The target is a C2H2-type domain-containing protein from the archaeon Methanosarcina. Its site combines the edge of a β-strand with neighboring helices and loops, and the binder is an 87-residue minibinder.

Target sequence: MFIKAHCPVCGTDVYHNIRLHALEHLHFEGEKEVCRYTVESIEVADTLTEEELVRNVLQGLERIIHDGIEVKVLAGILKENYGITGICCRELIERIQLELDMYCPDRKRLYFVDPEEPGEKESFC

Starting binder: SSERRISAYKSQLEKLAKKFQKKYPNADVKVNFPGSDGNKFELEITRDPDDEPDDDDDDDFDFDFFDFDLIDVLIELLAAILLLLKQ

A model of the two together, with the target as the first chain:
Amino acid sequence: MFIKAHCPVCGTDVYHNIRLHALEHLHFEGEKEVCRYTVESIEVADTLTEEELVRNVLQGLERIIHDGIEVKVLAGILKENYGITGICCRELIERIQLELDMYCPDRKRLYFVDPEEPGEKESFC
Amino acid sequence: SSERRISAYKSQLEKLAKKFQKKYPNADVKVNFPGSDGNKFELEITRDPDDEPDDDDDDDFDFDFFDFDLIDVLIELLAAILLLLKQ
Repeated sequence: MFIKAHCPVCGTDVYHNIRLHALEHLHFEGEKEVCRYTVESIEVADTLTEEELVRNVLQGLERIIHDGIEVKVLAGILKENYGITGICCRELIERIQLELDMYCPDRKRLYFVDPEEPGEKESFC
Repeated sequence: SSERRISAYKSQLEKLAKKFQKKYPNADVKVNFPGSDGNKFELEITRDPDDEPDDDDDDDFDFDFFDFDLIDVLIELLAAILLLLKQ
């Protein structure tokens, strides 16, 4: 699982590939369901710069996204194949969009700025 | 310093907890930082099991849009805070 460590003092971002050991306990307090996650330990297996992480992901995506891709599908691939979820996933998708010259006019699908595709959108915002 | 970094991540955690409550308006999210041990960080989510999540409303790039498991995201932020505290 990758976690972005943002240094708000220096602005440097790194991604830690961590192994998280947490206990999940589910119980009821009256009619309400209470789910408690207790973190027992955390271990850093690897640390990457944003550029290194992006490069690794882009190499794996080139075979999959040549026709564009739905954002939900891309997020699923990042979760399943790279362990990237949550905030890291959103920020990485935005970075991938910039690196591959893609855009998301409908908030649902990434399109290439490829003249072969009829998907040249004129609406921006 | 480490205190500034921890404070910044706590602020991000609070922002995300508010997003979670927007998706699950009858839920409550508590983050517990037990004072004497680094292994007792807890995330506690209380909700009515009969409540259905509010499954529409934000069409932005927010986590509601991705249909993520927001619990995993909250756990990620807790893990980041714990990692900084161990430094």

At the outset, the binder's second strand, from F41 to R47, pairs backbone to backbone with target residues E33 to V39. The loop that follows reaches target V71, A75 and R90, and the second helix lies across target Y37, I3 and I42. All structures and binding effects here are computed, not measured, and may be mistaken. Each variant is made from, and compared with, the best design so far, called the incumbent.

## Variant 1: the ends of the strand

With F41->I + E42->T + P49->K, the binder is predicted to bind about as strongly as the incumbent. I41 keeps the backbone hydrogen bond to target V39. T42 still touches target T38 but gives up the hydrogen bond to it and the salt bridge with target R36, while K49 adds a backbone bond to target E31. Gains and losses may cancel, and the starting design stays.

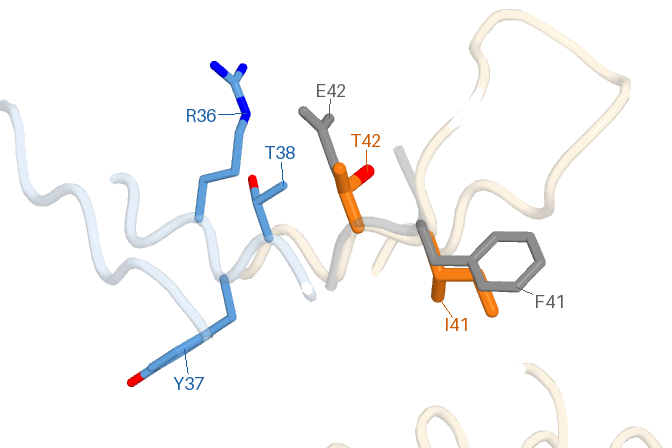
E42->T and F41->I near target R36, Y37 and T38, with old side chains gray, new ones orange and target residues blue. These views use one predicted model apiece and draw its polar contacts as dashes; the description keeps to bonds found in a majority of the models.

## Variant 2: first helix and mid-strand

Following R4->Q + L43->V, the complex shows impaired predicted binding. R4 has no lasting contact with the target, whereas L43 bonds to the backbone of target Y37 and rests against that residue. The variant cannot be placed on the target reliably, so no new contacts explain the loss.

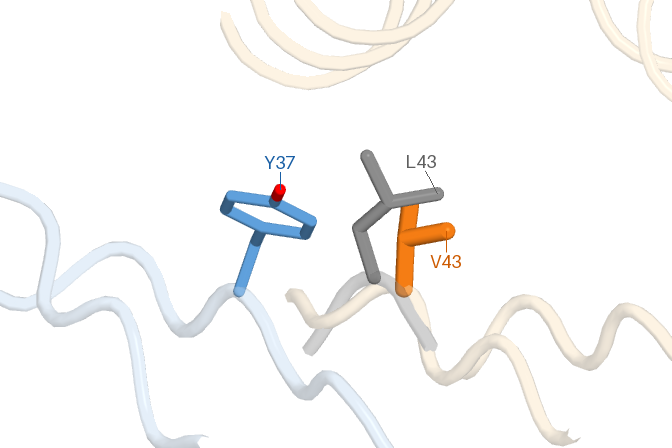
L43->V beside target Y37.

## Variant 3: tryptophans in the strand

The double edit L43->W + E44->W is predicted to weaken the interaction. It replaces both the leucine against target Y37 and the glutamate paired with target R36. Tryptophan cannot form that salt bridge, and adjacent indoles may crowd the strand, but the binding geometry is again too uncertain to tell.

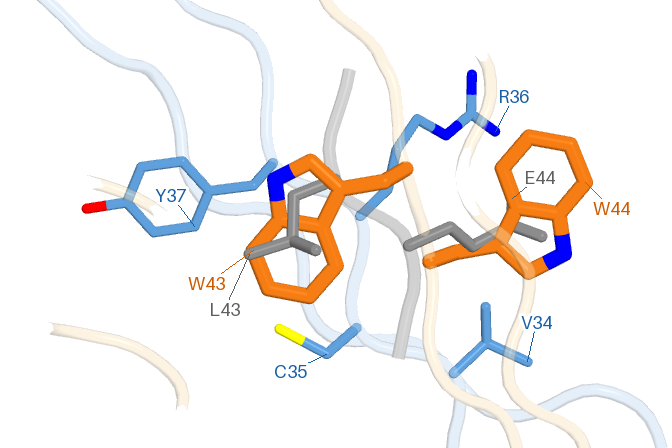
L43->W and E44->W along target V34, C35, R36 and Y37.

## Variant 4: a hydroxyl in the loop

The binder with F66->Y + K86->Q should bind more avidly than the incumbent. Y66 meets target V71, R90 and I93 just as the phenylalanine does, and position 86 only grazes target I42 in either form. Binder F65 gains contact with target C104. Tyrosine may suit a partly charged patch, though the contacts say little about the gain. Both edits are carried forward.

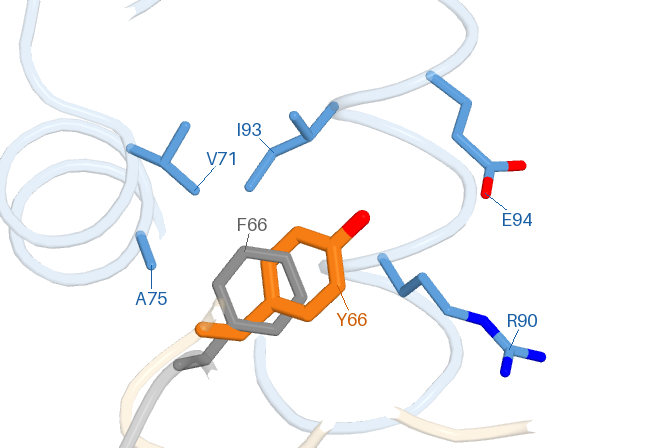
F66->Y among target V71, A75, R90, I93 and E94.

## Variant 5: strand and second helix

As a variant of the incumbent, I45->V + L83->Y is predicted to be a weaker binder. V45 preserves the backbone bond to target C35. Y83 retains the leucine's contacts with target I3, H16 and I42, reaches target V44 and hydrogen-bonds to H16, while binder F65 loses target C104. The richer contacts bring no net benefit, perhaps because the ring fits awkwardly or the shorter valine fills less space.

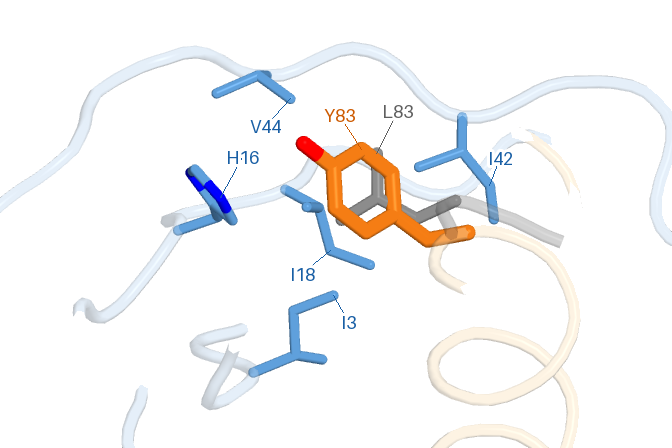
L83->Y near target I3, H16, I18, I42 and V44.

## Variant 6: side-chain reach

With F41->I + D72->E + L78->M, the binder is predicted to bind more strongly. I41 engages target V39 as before, but the other positions go from idle to involved: E72 forms a salt bridge with target K79, and M78 settles against V39. Longer, flexible side chains plausibly span gaps that aspartate and leucine leave open. All three edits enter the incumbent.

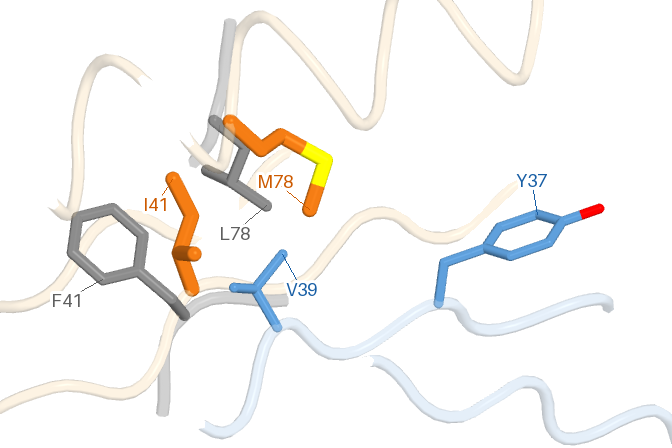
F41->I and L78->M beside target Y37 and V39.

## Variant 7: loop and second helix

Following F65->L + V73->P + L83->D, predicted binding is severely impaired. L65 loses the phenylalanine's contacts with target V71, C104 and R107. D83 withdraws from target I3, H16 and I42 and only brushes target A5. A carboxylate is costly to bury among nonpolar groups, and proline can distort a helix, so several causes are possible.

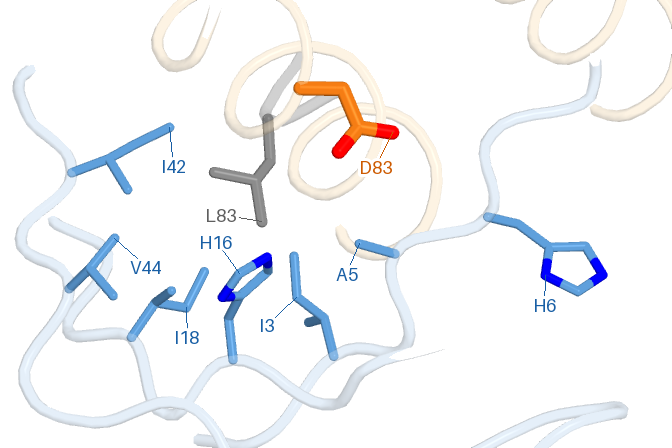
L83->D near target I3, H16, I18 and I42.

## Variant 8: a charge reversal and two substitutions

The combination R5->E + R47->K + F65->Y is expected to leave the interaction about unchanged. K47 preserves the salt bridge with target E33, and Y65 keeps target V71, C104 and R107. E5 loses the bridge to target D13, but escapes the like charge of target K4 and bonds to the backbone of target H6. The trade appears even, and the incumbent stands.

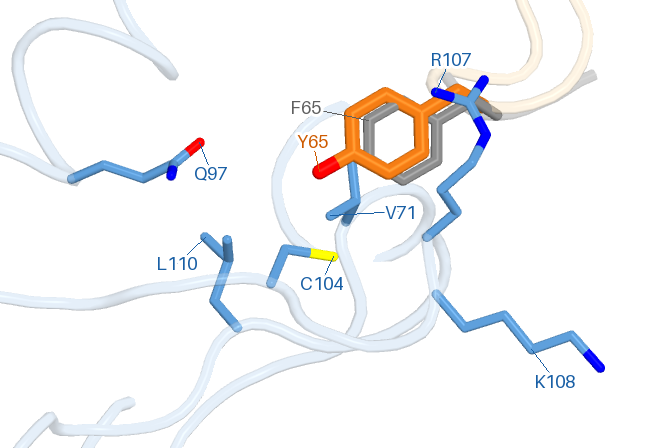
F65->Y near target V71, C104 and R107.

## Variant 9: revisiting positions 66 and 72

The binder with S2->K + Y66->F + E72->D should bind less avidly. K2 loses a faint contact with target H6, and F66 touches the same target residues as the tyrosine. The clearest change is that D72 no longer bridges to target K79, which supports, without isolating, the value of glutamate's extra methylene.

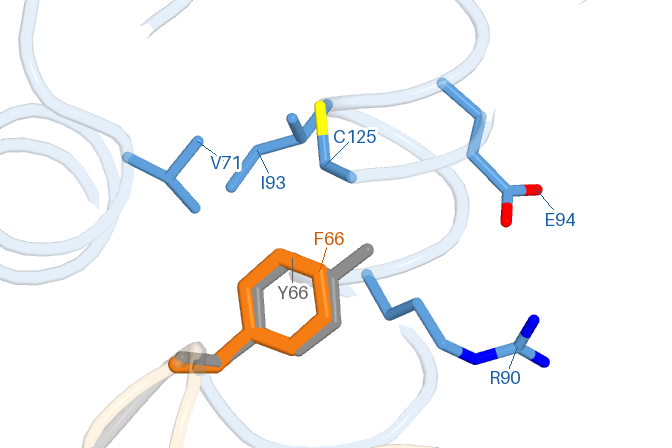
Y66->F among target V71, R90, I93 and E94.

## Variant 10: two glutamines

Relative to the incumbent, S1->Q + E76->Q is a weaker binder in the prediction. Q1 makes fuller contact with target H6. Q76 keeps target M1 and the hydrogen bond to target T85, but loses the bond to the backbone of target G86. Binder R5 also parts from target D13, so either end of the interface could be responsible.

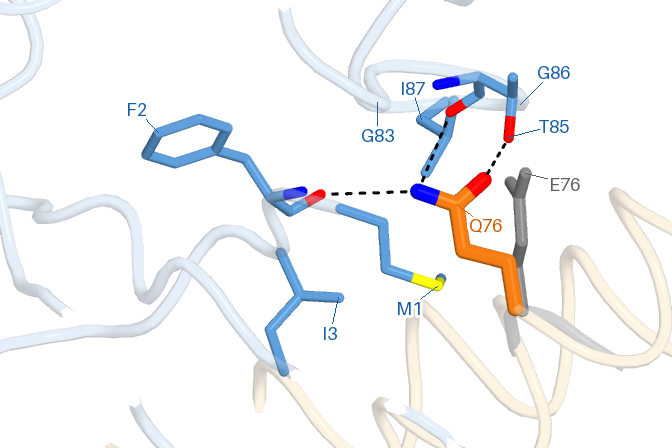
E76->Q near target M1, T85, G86 and I87.

## Variant 11: charge and branching

With R47->E + L83->I, the binder is predicted to bind far more weakly. E47 keeps its backbone bond to target E33, but a salt bridge becomes a meeting of negative charges. I83 exchanges target H16 for target I18, and binder E76 loses its hydrogen bond to target T85. Repulsion is the likelier cause, since lysine at 47 is tolerated in variant 8.

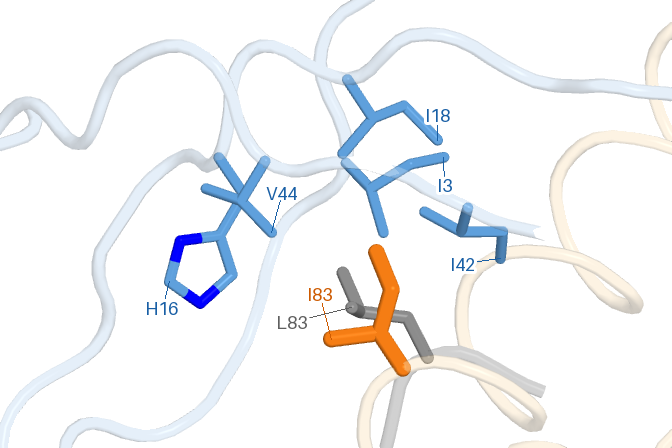
L83->I near target I3, H16, I18 and I42.

## Variant 12: trimming hydrophobic side chains

Following F65->M + F68->L + L83->G, the complex shows essentially unchanged predicted binding. M65 retains the ring's contacts. L68 keeps target G86 but loses target C89 and R90, and G83 gives up nearly all of the leucine's contacts, while binder L82 gains target S41. The contacts do not explain this tolerance, but it suggests that filling the space at 83 is not essential. The edits are not kept.

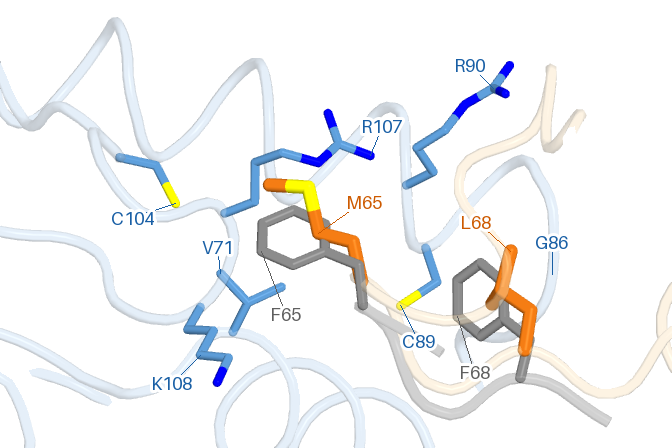
F65->M and F68->L near target V71, G86, C89, R90, C104 and R107.

## Variant 13: first helix and strand margins

The combination R5->W + E42->Q + P49->R is predicted to weaken the interaction. W5 spreads over target K4, A5 and H6 but forfeits the bridge to target D13. Q42 trades its bridge with target R36 for a hydrogen bond to target T38, and R49 engages target F28 and E31. Similar bridge losses are tolerated in variants 1 and 8, so the bulky indole may matter more: binder L84 and Q87 lose target A5 and H16, although that also happens in variant 8.

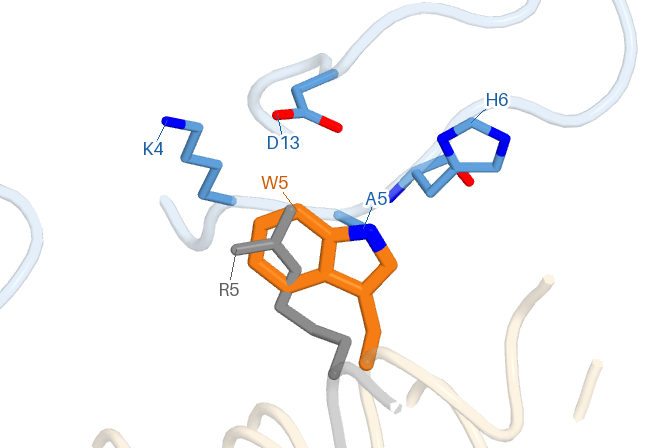
R5->W near target K4, A5, H6 and D13.

## Variant 14: polar replacements

The binder with I41->N + F68->R + Q87->N should bind much less avidly. N41 keeps only its backbone bond to target V39, and N87 falls short of target H16. R68 leaves target G86, C89 and R90 for target T85, and binder Y66 loses target V71, R90 and I93. A positive charge near target K79 and R90 may dislodge the loop, which leucine at 68 does not.

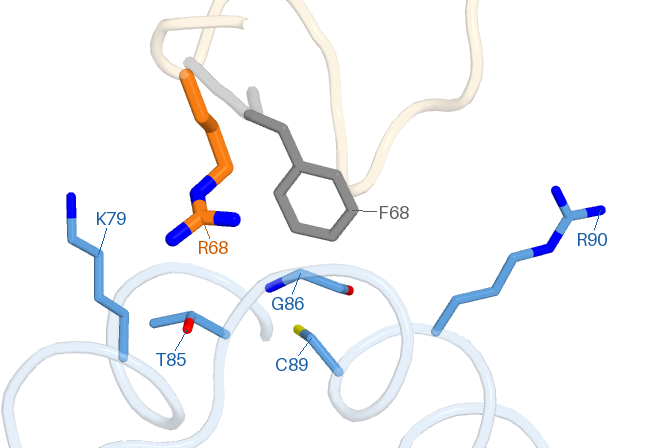
F68->R near target K79, T85, G86, C89 and R90.

## Variant 15: lysine and glutamine

As a variant of the incumbent, F65->K + E76->Q is predicted to be a stronger binder. K65 loses target C104 but still lies against target V71 and R107, despite the latter's like charge. Q76 now bonds to the backbone of target T85, and binder Q12, V73 and L82 gain target I87, G86 and E40, while binder E42 loses its bridge to target R36. Since E76->Q also appears in the weaker variant 10, its effect may depend on context. Both edits are retained.

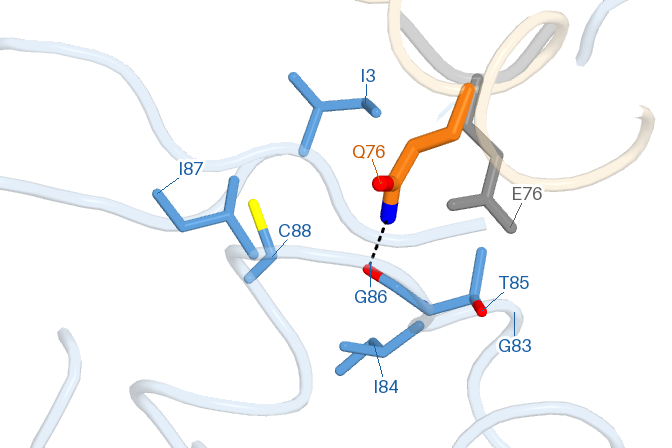
E76->Q near target T85, G86, I87 and C88.

## Variant 16: threonines in the strand

With E42->T + L43->T + D60->E, the binder is predicted to bind more strongly. T42 keeps the hydrogen bond to target T38 and touches target R36. T43 preserves the backbone bond to target Y37 without the leucine's side-chain contact, and E60 loses a faint touch with target R90. Binder R5 gains a bridge to target E91, and binder Y9 meets target I3. Threonine favors strands, but so does the valine of variant 2, so propensity alone is an incomplete explanation. This becomes the incumbent.

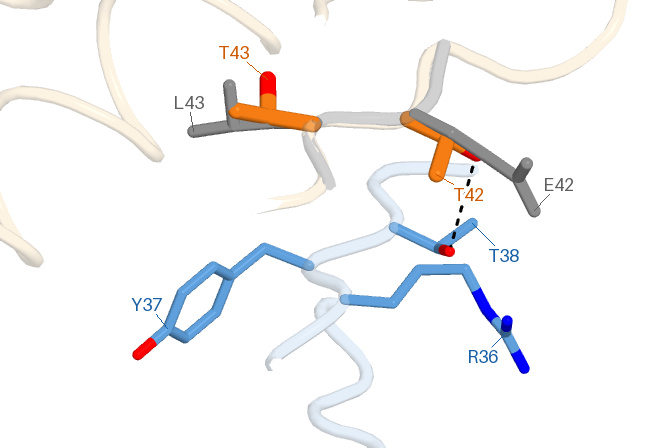
E42->T and L43->T along target R36, Y37 and T38.

## Variant 17: a longer acid and a shorter side chain

Following D62->E + L74->A, predicted binding is sharply impaired. E62 abandons the aspartate's salt bridge with target R107 and lies against target R90 instead, while A74 cannot reach target Y37. Binder R5 and Y9 also lose target E91, I3 and C88, suggesting a wider shift that either edit could cause.

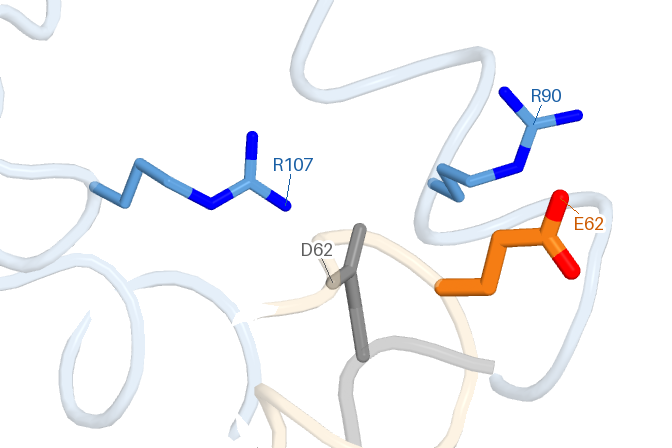
D62->E near target R90 and R107.

## What the target asks of a binder

The best design overall is variant 16, which has a confidently modelled interface and is predicted to bind far better than the start.

Final binder: SSERRISAYKSQLEKLAKKFQKKYPNADVKVNFPGSDGNKITTEITRDPDDEPDDDDDDEFDFDKYDFDLIEVLIQLMAAILLLLQQ

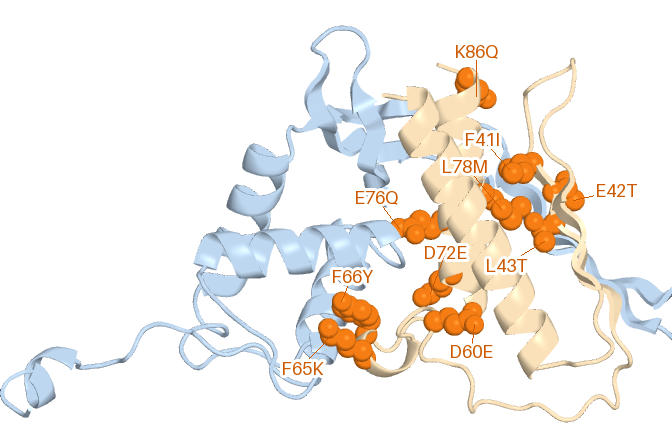
The whole final complex, with the target pale blue, the binder pale orange and side chains that differ from the start as orange spheres.

The predictions favor a binder strand that pairs with target E33 to V39. Threonines suit binder positions 42 and 43, an acid at 44 meets target R36, and position 47 calls for arginine or lysine opposite target E33. Alongside it, binder I71, L74, I75 and M78 form a nonpolar cover over target Y37 and V39.

In the binder's loop, the favored choices are tyrosine at 66 against target V71, R90 and I93, and a hydrophobic residue at 68. Position 65 accepts an aromatic ring or a long, flexible chain. Acids appear to need the right length, with aspartate at 62 for target R107 and glutamate at 72 for target K79. Leucine is the safest choice at 83, although glycine is tolerated in one combination.

Because the edits come in groups, the warnings are inferences. The predictions argue against an acid at binder position 47 or 83, tryptophans in the strand, arginine at 68, proline in the second helix and a shortened side chain at 74.